# Mutating a nanobody against a DUF4845 protein

The surface this nanobody covers is mostly beta strand, with an acidic loop and part of a helix alongside. It belongs to a DUF4845 domain-containing protein from an Acidobacteriota bacterium. All structures and effects here are computed predictions of the interface, not measurements.

Target: MFKKLISLAIFLALAYATVNAGTVYIRYQQFKDAVRETALFAGTKSDDQLKARVMELAQRDNVPLDPEYVHIERVADRVTITASYVEMIKLLPGYERQWQFDIVTR

Starting nanobody: EVQLLESGGGLVQPGGSLRLSCAASGRLFRLAIVAWFRQAPGKERELVSEIFADGSANYADSVKGRFTISRDNSKNTLYLQMNSLKPEDTAVYYCNAARISPFSDEDYWGQGTLVTVSS

The predicted pose of the binder on its target:
């Protein structure tokens, strides 16, 4: 009985951490795909317009992005968007770890 | 990438105070997890305190209530205010900056500053 209760607690703790980390990872993937699409269909939009769109997408996807860490690069006709942000991952109640996510479009 | 330089170490009597500083370089300092570690002679390096990008901080049990970590992003500087110092706090204190992701970890370390608490 005592070993079974400890095993259940460990399993629940792992499930808690997996759900929280998975949610953050899904948001990252959704945001990354949206930013890549923005870069692909940039057209003649200015850097300010592209940055504003990226910030709009971050708000939509609940990504905690600071505009300071959004950069637009243009080489010939190619637009590359770089965005960097951090998320706090709840691994246990009252215990969080920080993960950094970097997006570089091609 | 990130360069770190500690200062503020020295000799102090038990019950005294010191403020450690860590000057950092790099555009991504604000995103990093920054921390103070210490290593006493003959012991393994241990975490003293860490501060996340959102400003939340953790402390080792042995220093809670006595030490305060802070960061000043405008000066790219990490601080450790150490109050009520004890002889067991004697160690080399290291500044650390970490960028942790699901796919990679990057650590940057300073050279260390010696703190001696002598009765």
């Amino acid at each position: 009985m005592f070993k079974k209760l400890i095993s259940l607690a460990i399993f629940l703790a792992l499930a808690y951490a997996t759900v929280n980390a998975g949610t953050v990872y899904i948001r990252y993937q959704q945001f990354k795909d949206a930013v890549r699409e923005t870069a692909l269909f940039a057209g003649t939009k200015s850097d300010d317009q592209l940055k504003a769109r990226v910030m709009e997408l971050a708000q939509r996807d609940n990504v905690p992005l600071d505009p300071e860490y959004v950069h637009i690069e243009r080489v010939a006709d190619r637009v590359t968007i770089t965005a960097s942000y951090v998320e706090m991952i709840k691994l246990l109640p009252g215990y969080e770890r920080q993960w950094q996510f970097d997006i570089v479009t091609r | 990438e990130v360069q770190l330089l500690e200062s503020g170490g020295g000799l102090v009597q038990p019950g005294g105070s010191l403020r450690l500083s860590c000057a950092a370089s790099g555009r991504l300092f604000r995103l990093a997890i920054v921390a103070w570690f210490r290593q006493a002679p003959g012991k393994e390096r241990e975490l003293v305190s860490e501060i996340f990008a959102d400003g939340s901080a953790n402390y080792a049990d042995s220093v809670k209530g006595r030490f305060t970590i802070s960061r000043d992003n405008s000066k790219n500087t990490l601080y450790l205010q150490m109050n009520s110092l004890k002889p067991e706090d004697t160690a080399v204190y290291y500044c650390n900056a970490a960028r942790i992701s699901p796919f990679s970890d990057e650590d940057y370390w300073g050279q260390g500053t010696l703190v001696t608490v002598s009765s």

Numbering is sequential along each chain, with no antibody scheme. Mutations are always in the binder, and each mutant is compared with the working design, the best one so far.

## 1. Arg30Asn, Leu31Trp, Ile100Tyr

In CDR1, Arg30 forms salt bridges with target Asp66 and Glu68, while Leu31 rests on target Tyr69, Ser84, Val86 and Gln100. Ile100 in CDR3 pairs backbones with target Gln100.

With these mutations, the target is predicted to find the binder a far looser partner. No reliable pose emerges. Lost charge pairing or crowding by the rings could be responsible.

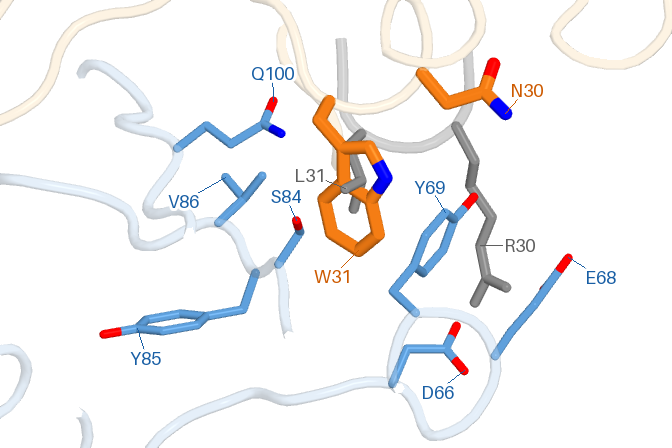
Leu31Trp and Arg30Asn near target Asp66, Glu68, Tyr69 and Val86, with old side chains gray, new ones orange and target residues blue. The close-ups each come from a single predicted structure, whose polar contacts are dashed; the description keeps to bonds found in a majority of the models.

## 2. Arg99Trp

Arg99 in CDR3 lies against target Gln100 and forms a salt bridge with target Asp102.

In predicted binding, Arg99Trp is a step backward. The complex is too uncertain to read, though in this setting the indole apparently fails to make up for the salt bridge.

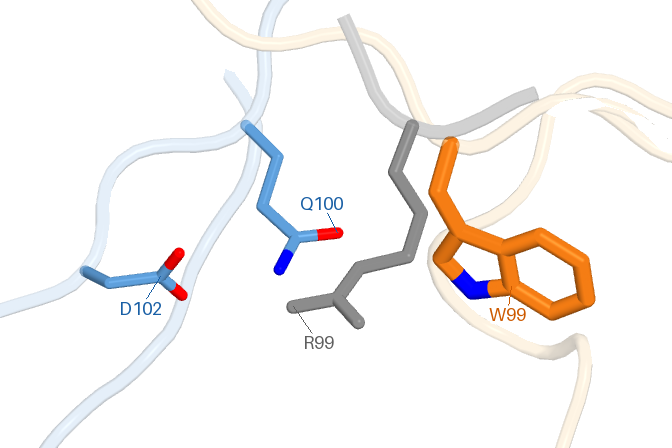
Arg99Trp beside target Gln100 and Asp102.

## 3. Asp54Ser, Ser101Asn, Pro102Phe

Asp54 in CDR2 sits near the like charge of target Glu96. In CDR3, Ser101 grazes target Gln100, and Pro102 contacts target Trp99 and Phe101.

Introducing all three is predicted to raise binding, making this the working design. Ser54 removes a likely repulsion, Asn101 hydrogen bonds to target Asp102, and Phe102 extends the aromatic packing to target Tyr25. Any of these may outweigh the accompanying loss of binder Arg99's salt bridge.

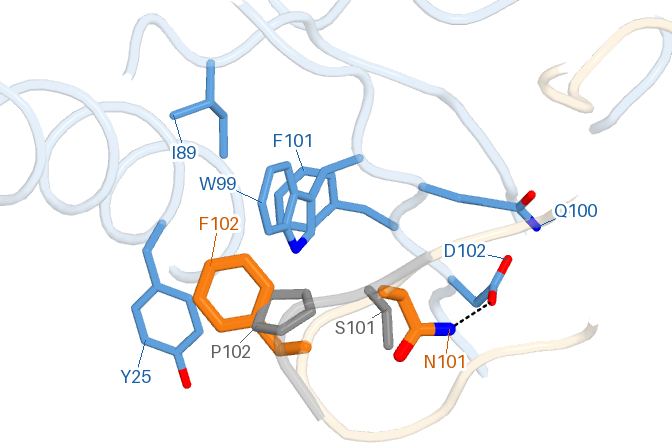
Pro102Phe and Ser101Asn with target Tyr25, Trp99, Phe101 and Asp102.

## 4. Ala32Trp

Ala32 in CDR1 only brushes target Gln98.

Ala32Trp is expected to improve binding, and it joins the working design. The indole makes just light contact with target Gln98 and Gln100. Binder Arg99 regains its salt bridge, while binder Arg27 loses a backbone hydrogen bond to target Tyr69. The benefit may be indirect, through how the loops settle.

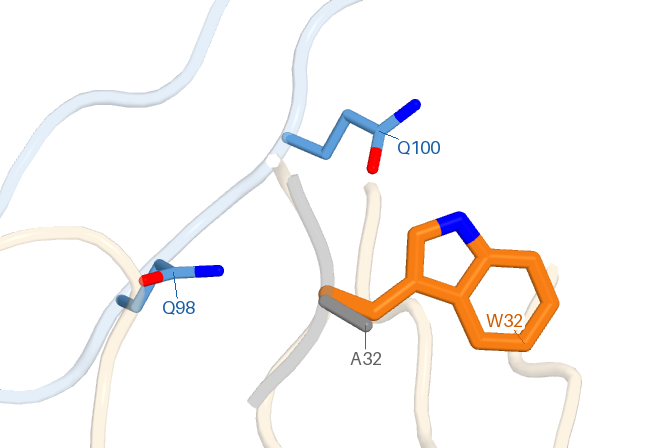
Ala32Trp near target Gln98 and Gln100.

## 5. Glu50Trp

Glu50 in CDR2 forms a salt bridge with target Arg97.

The computed outcome is a steep decline in binding, with no dependable pose. Tryptophan removes the countercharge and adds bulk, and either could hurt.

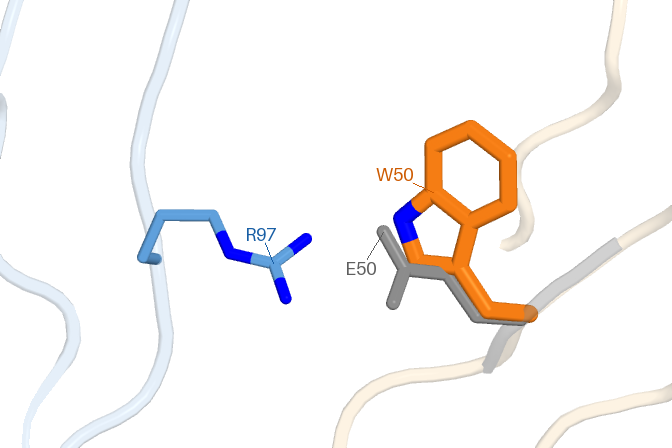
Glu50Trp, overlaid on the earlier pose, with target Arg97.

## 6. Arg30Tyr

Arg30 now pairs with Glu68 in the target's acidic loop.

The model suggests that Arg30Tyr leaves affinity much lower than before. Tyr30 packs against target Tyr69, but ring contact seems a poor substitute for a positive charge here.

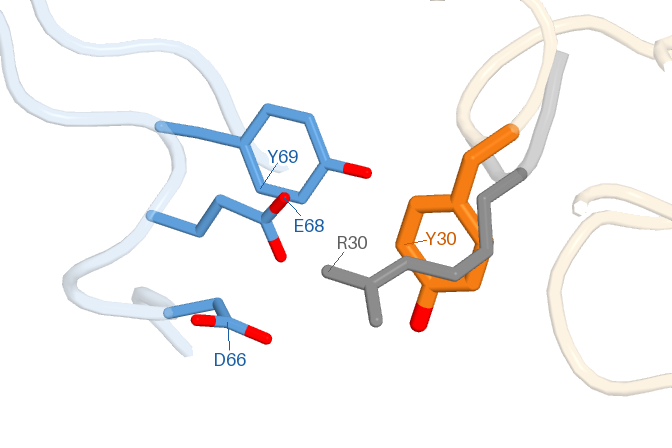
Arg30Tyr beside target Asp66, Glu68 and Tyr69.

## 7. Leu31Gly

Leu31 covers target Tyr69, Ser84, Val86 and Gln100, and its backbone hydrogen bonds to target Gln98.

With glycine here, the target should find the binder a much looser partner. No credible pose remains, probably because glycine leaves the patch uncovered and makes CDR1 more flexible.

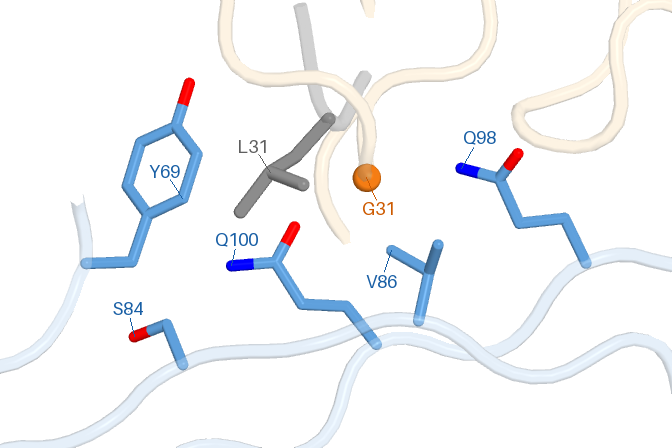
Leu31Gly, overlaid on the earlier pose, with target Tyr69, Ser84 and Val86.

## 8. Leu31Ala, Asn101Gly

Leu31 fills that same patch, and Asn101 hydrogen bonds to target Asp102.

For modelled binding, the pair is a large step backward, and the binder's placement becomes uncertain. A methyl is probably too short to replace leucine, though losing the Asn101 side chain may also contribute.

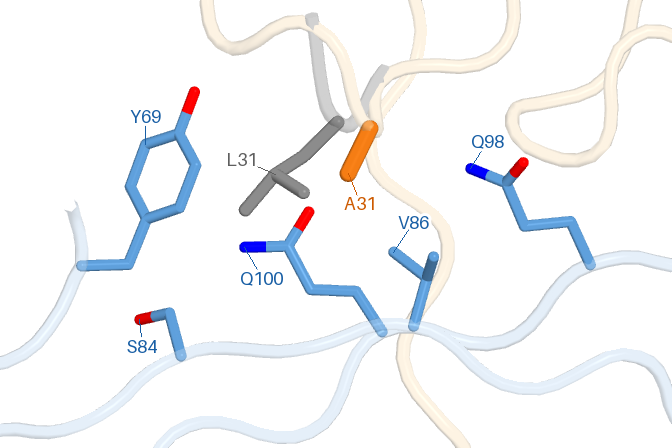
Leu31Ala, overlaid on the earlier pose, with target Tyr69, Val86 and Gln100.

## 9. Phe102Arg

Phe102 sits among target Tyr25, Trp99 and Phe101.

Introducing arginine is predicted to lower binding sharply. There is no trustworthy pose, but placing a charge in this aromatic cluster likely carries a desolvation cost.

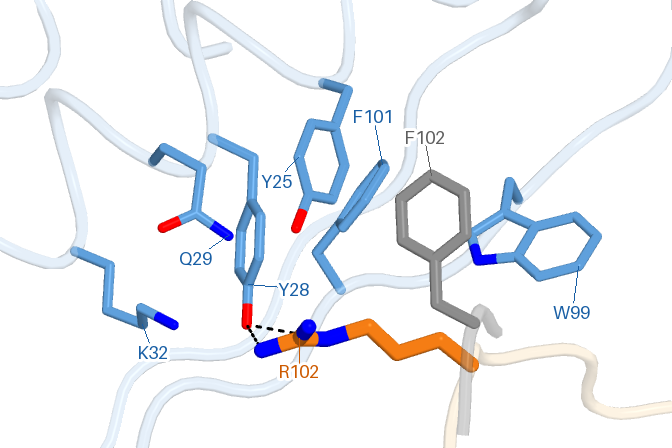
Phe102Arg with target Tyr25, Trp99 and Phe101.

## 10. Arg27His, Leu31Lys

Arg27 in CDR1 skims target Tyr69, while Leu31 packs on that ring and target Val86.

These mutations are expected to weaken binding greatly, and no clear pose results. I suspect the lysine charge on a largely nonpolar patch, although His27 is not tested separately.

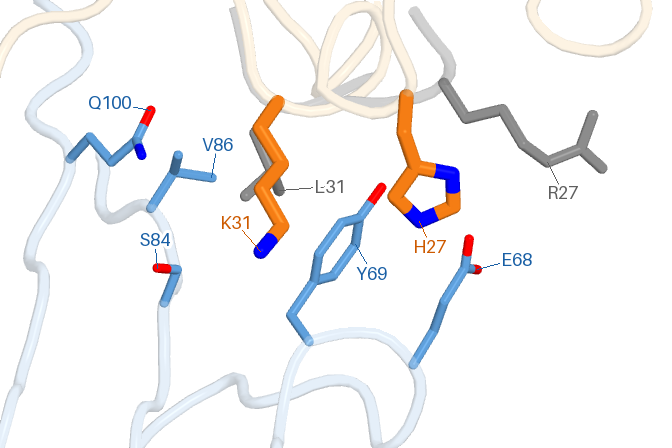
Leu31Lys and Arg27His, overlaid on the earlier pose, near target Glu68, Tyr69 and Val86.

## 11. Glu50Arg, Ala53Pro, Phe102Leu

Glu50 pairs with target Arg97, the Ala53 backbone hydrogen bonds to target Gln98, and Phe102 occupies the aromatic cluster.

The predicted result is a major decline, without a settled pose. Each change is suspect: Arg50 would face a like charge, proline lacks a backbone NH, and leucine offers less surface than phenylalanine.

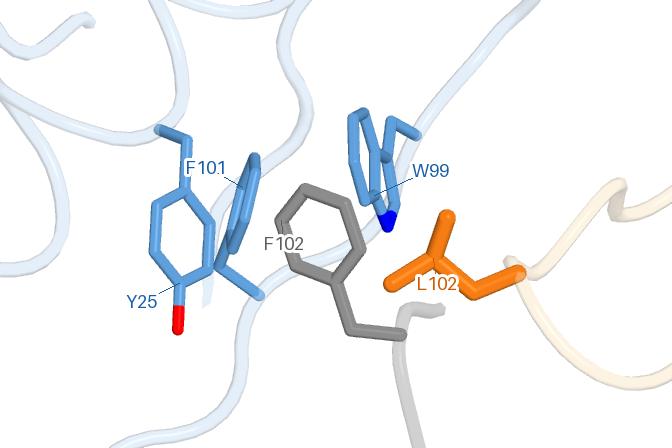
Phe102Leu with target Tyr25, Trp99 and Phe101.

## 12. Leu31Gln, Glu50Asp

Leu31 packs around target Val86, and Glu50 reaches target Arg97.

The model puts affinity far lower than before and cannot place the binder reliably. Glutamine may be too polar for the patch, or aspartate too short for the salt bridge.

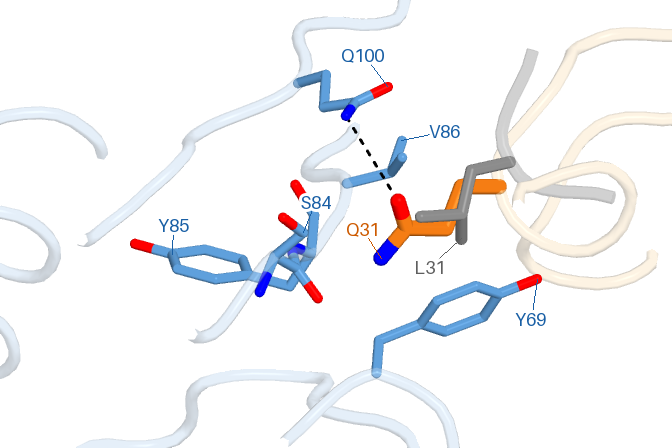
Leu31Gln with target Tyr69, Ser84, Val86 and Gln100.

## 13. Leu28Asp, Ile33Tyr, Phe102Pro

In CDR1, Leu28 touches target Tyr69 and Ile33 touches target Gln98. Phe102 contacts target Tyr25, Trp99 and Phe101.

The target is predicted to find this an essentially unchanged partner, so the working design stays. Asp28 hydrogen bonds to target Tyr69, and Tyr33 makes only glancing contacts. Pro102 keeps target Trp99 and Phe101, while binder Phe103 takes over target Tyr25, which may compensate for the missing ring.

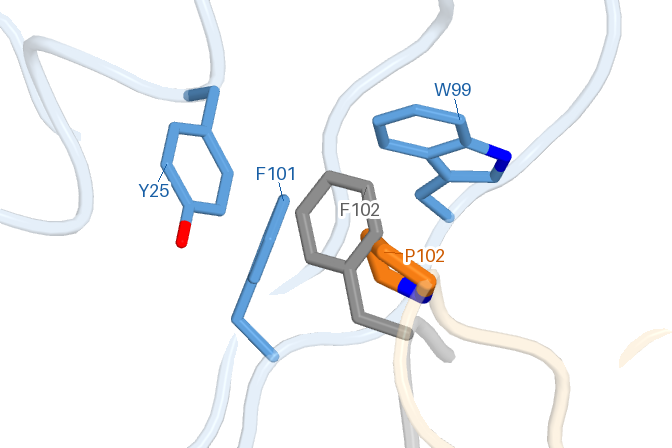
Phe102Pro with target Tyr25, Trp99 and Phe101.

## 14. Ala53Thr, Ile100Leu

Ala53 makes a backbone hydrogen bond to target Gln98. Ile100 leans on target Trp99 and pairs backbones with target Gln100.

In computed binding, this is a big step backward. Yet those contacts survive, and Thr53 adds packing on target Val86 and a further hydrogen bond to target Gln98. The contacts don't explain the loss.

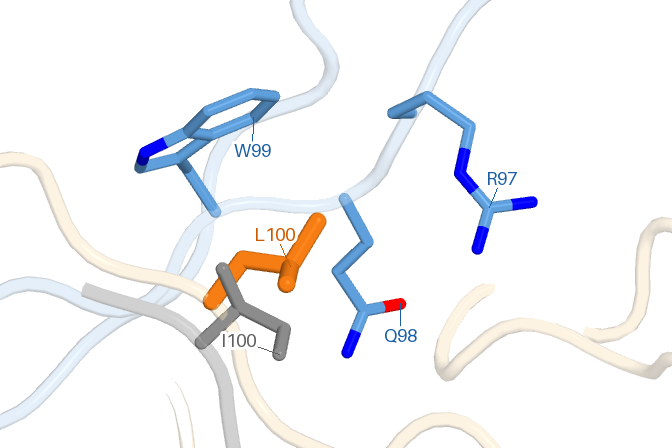
Ile100Leu near target Arg97, Gln98 and Trp99.

## 15. Arg30Ile, Leu31Phe, Phe103Asp

Arg30 pairs with target Glu68 and Leu31 fills its patch, while Phe103 in CDR3 has no consistent target contact.

Introducing these is predicted to lower binding. Phe31 keeps leucine's contacts, Asp103 stays unengaged, and Ile30 trades the salt bridge for packing on target Tyr69. That trade resembles Arg30Tyr and is a plausible cause.

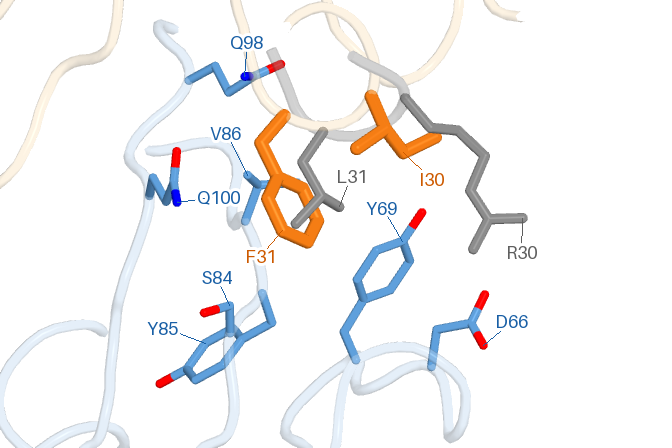
Leu31Phe and Arg30Ile with target Asp66, Tyr69, Ser84 and Val86.

## 16. Leu31Tyr, Phe52Lys, Arg99Ile

Leu31 covers target Tyr69 and Val86, Phe52 in CDR2 lies on target Met88, Arg97 and Gln98, and Arg99 pairs with target Asp102.

This set is expected to weaken binding severely. No convincing pose appears. Lysine beside target Arg97 is one likely problem, but the mutant disturbs all three loops at once.

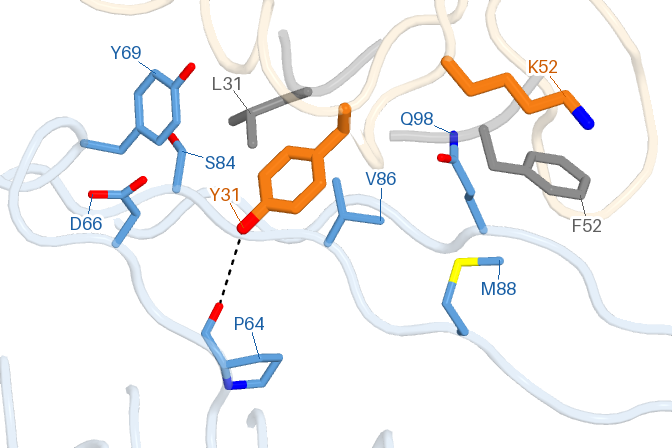
Leu31Tyr and Phe52Lys near target Tyr69, Val86, Met88 and Gln98.

## 17. Arg30Leu, Phe102Leu

Arg30 holds the salt bridge to target Glu68, and Phe102 nests against target Tyr25, Trp99 and Phe101.

The modelled outcome is a sharp decline with no firm pose. Losing the Arg30 charge could be enough, so leucine's own effect at position 102 remains unclear.

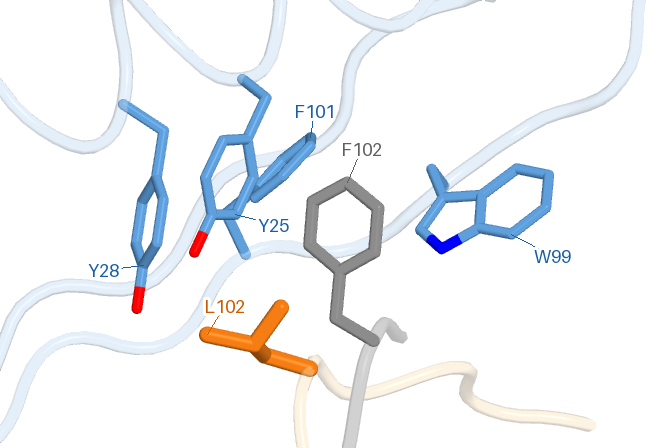
Phe102Leu, overlaid on the earlier pose, with target Tyr25, Trp99 and Phe101.

## 18. Arg99Trp, Ile100Val

Arg99 contacts target Gln100 and Asp102. Ile100 packs on target Trp99 and pairs backbones with target Gln100.

The model suggests that this pair leaves affinity higher than before, so both are kept. Binder Trp99 lies across target Gln100, Phe101 and Asp102 and hydrogen bonds to the Gln100 backbone. Val100 retains isoleucine's contacts and adds another hydrogen bond to target Gln100.

Arg99Trp alone lowered predicted binding in mutant 2. The smaller valine may let the indole settle, but the mutations from mutants 3 and 4 are also present now, so Val100 cannot take sole credit.

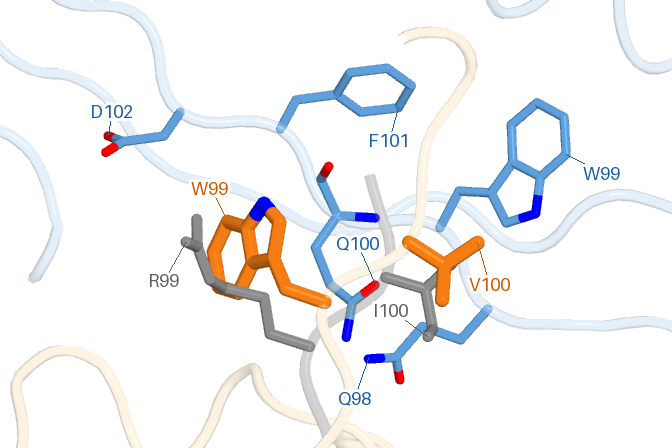
Arg99Trp and Ile100Val along target Gln98, Trp99, Gln100, Phe101 and Asp102.

## What the predictions favor

Mutant 18 is the best design overall, carrying Ala32Trp, Asp54Ser, Arg99Trp, Ile100Val, Ser101Asn and Pro102Phe. Its predicted binding is far better than the starting nanobody's, with moderate confidence in the interface.

Final design: EVQLLESGGGLVQPGGSLRLSCAASGRLFRLWIVAWFRQAPGKERELVSEIFASGSANYADSVKGRFTISRDNSKNTLYLQMNSLKPEDTAVYYCNAAWVNFFSDEDYWGQGTLVTVSS

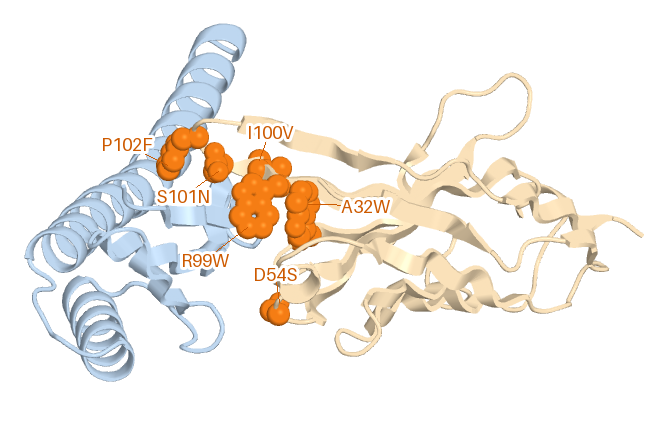
The final complex, with the target pale blue, the binder pale orange and the side chains that differ from the start as orange spheres.

The predictions favor a binder that hydrogen bonds along the target strand from Gln98 to Gln100, using its backbone at positions 31, 53 and 100. Around that strand, they favor Leu31 on target Tyr69 and Val86, Phe52 on target Met88, and two charge pairs: Arg30 with the acidic loop and Glu50 with target Arg97.

In CDR3, the preferred arrangement is Trp99 next to Val100, followed by Asn101 and a nonpolar ring at 102 facing the target's aromatic cluster. Tryptophan helps at binder position 32, and a neutral residue at 54 may spare a repulsion with target Glu96.

Avoid removing the charge at binder position 30 or 50, putting a tiny or polar side chain at 31, or placing arginine at 102. Judge Trp99 together with its surroundings, since its predicted effect depends on the rest of the binder.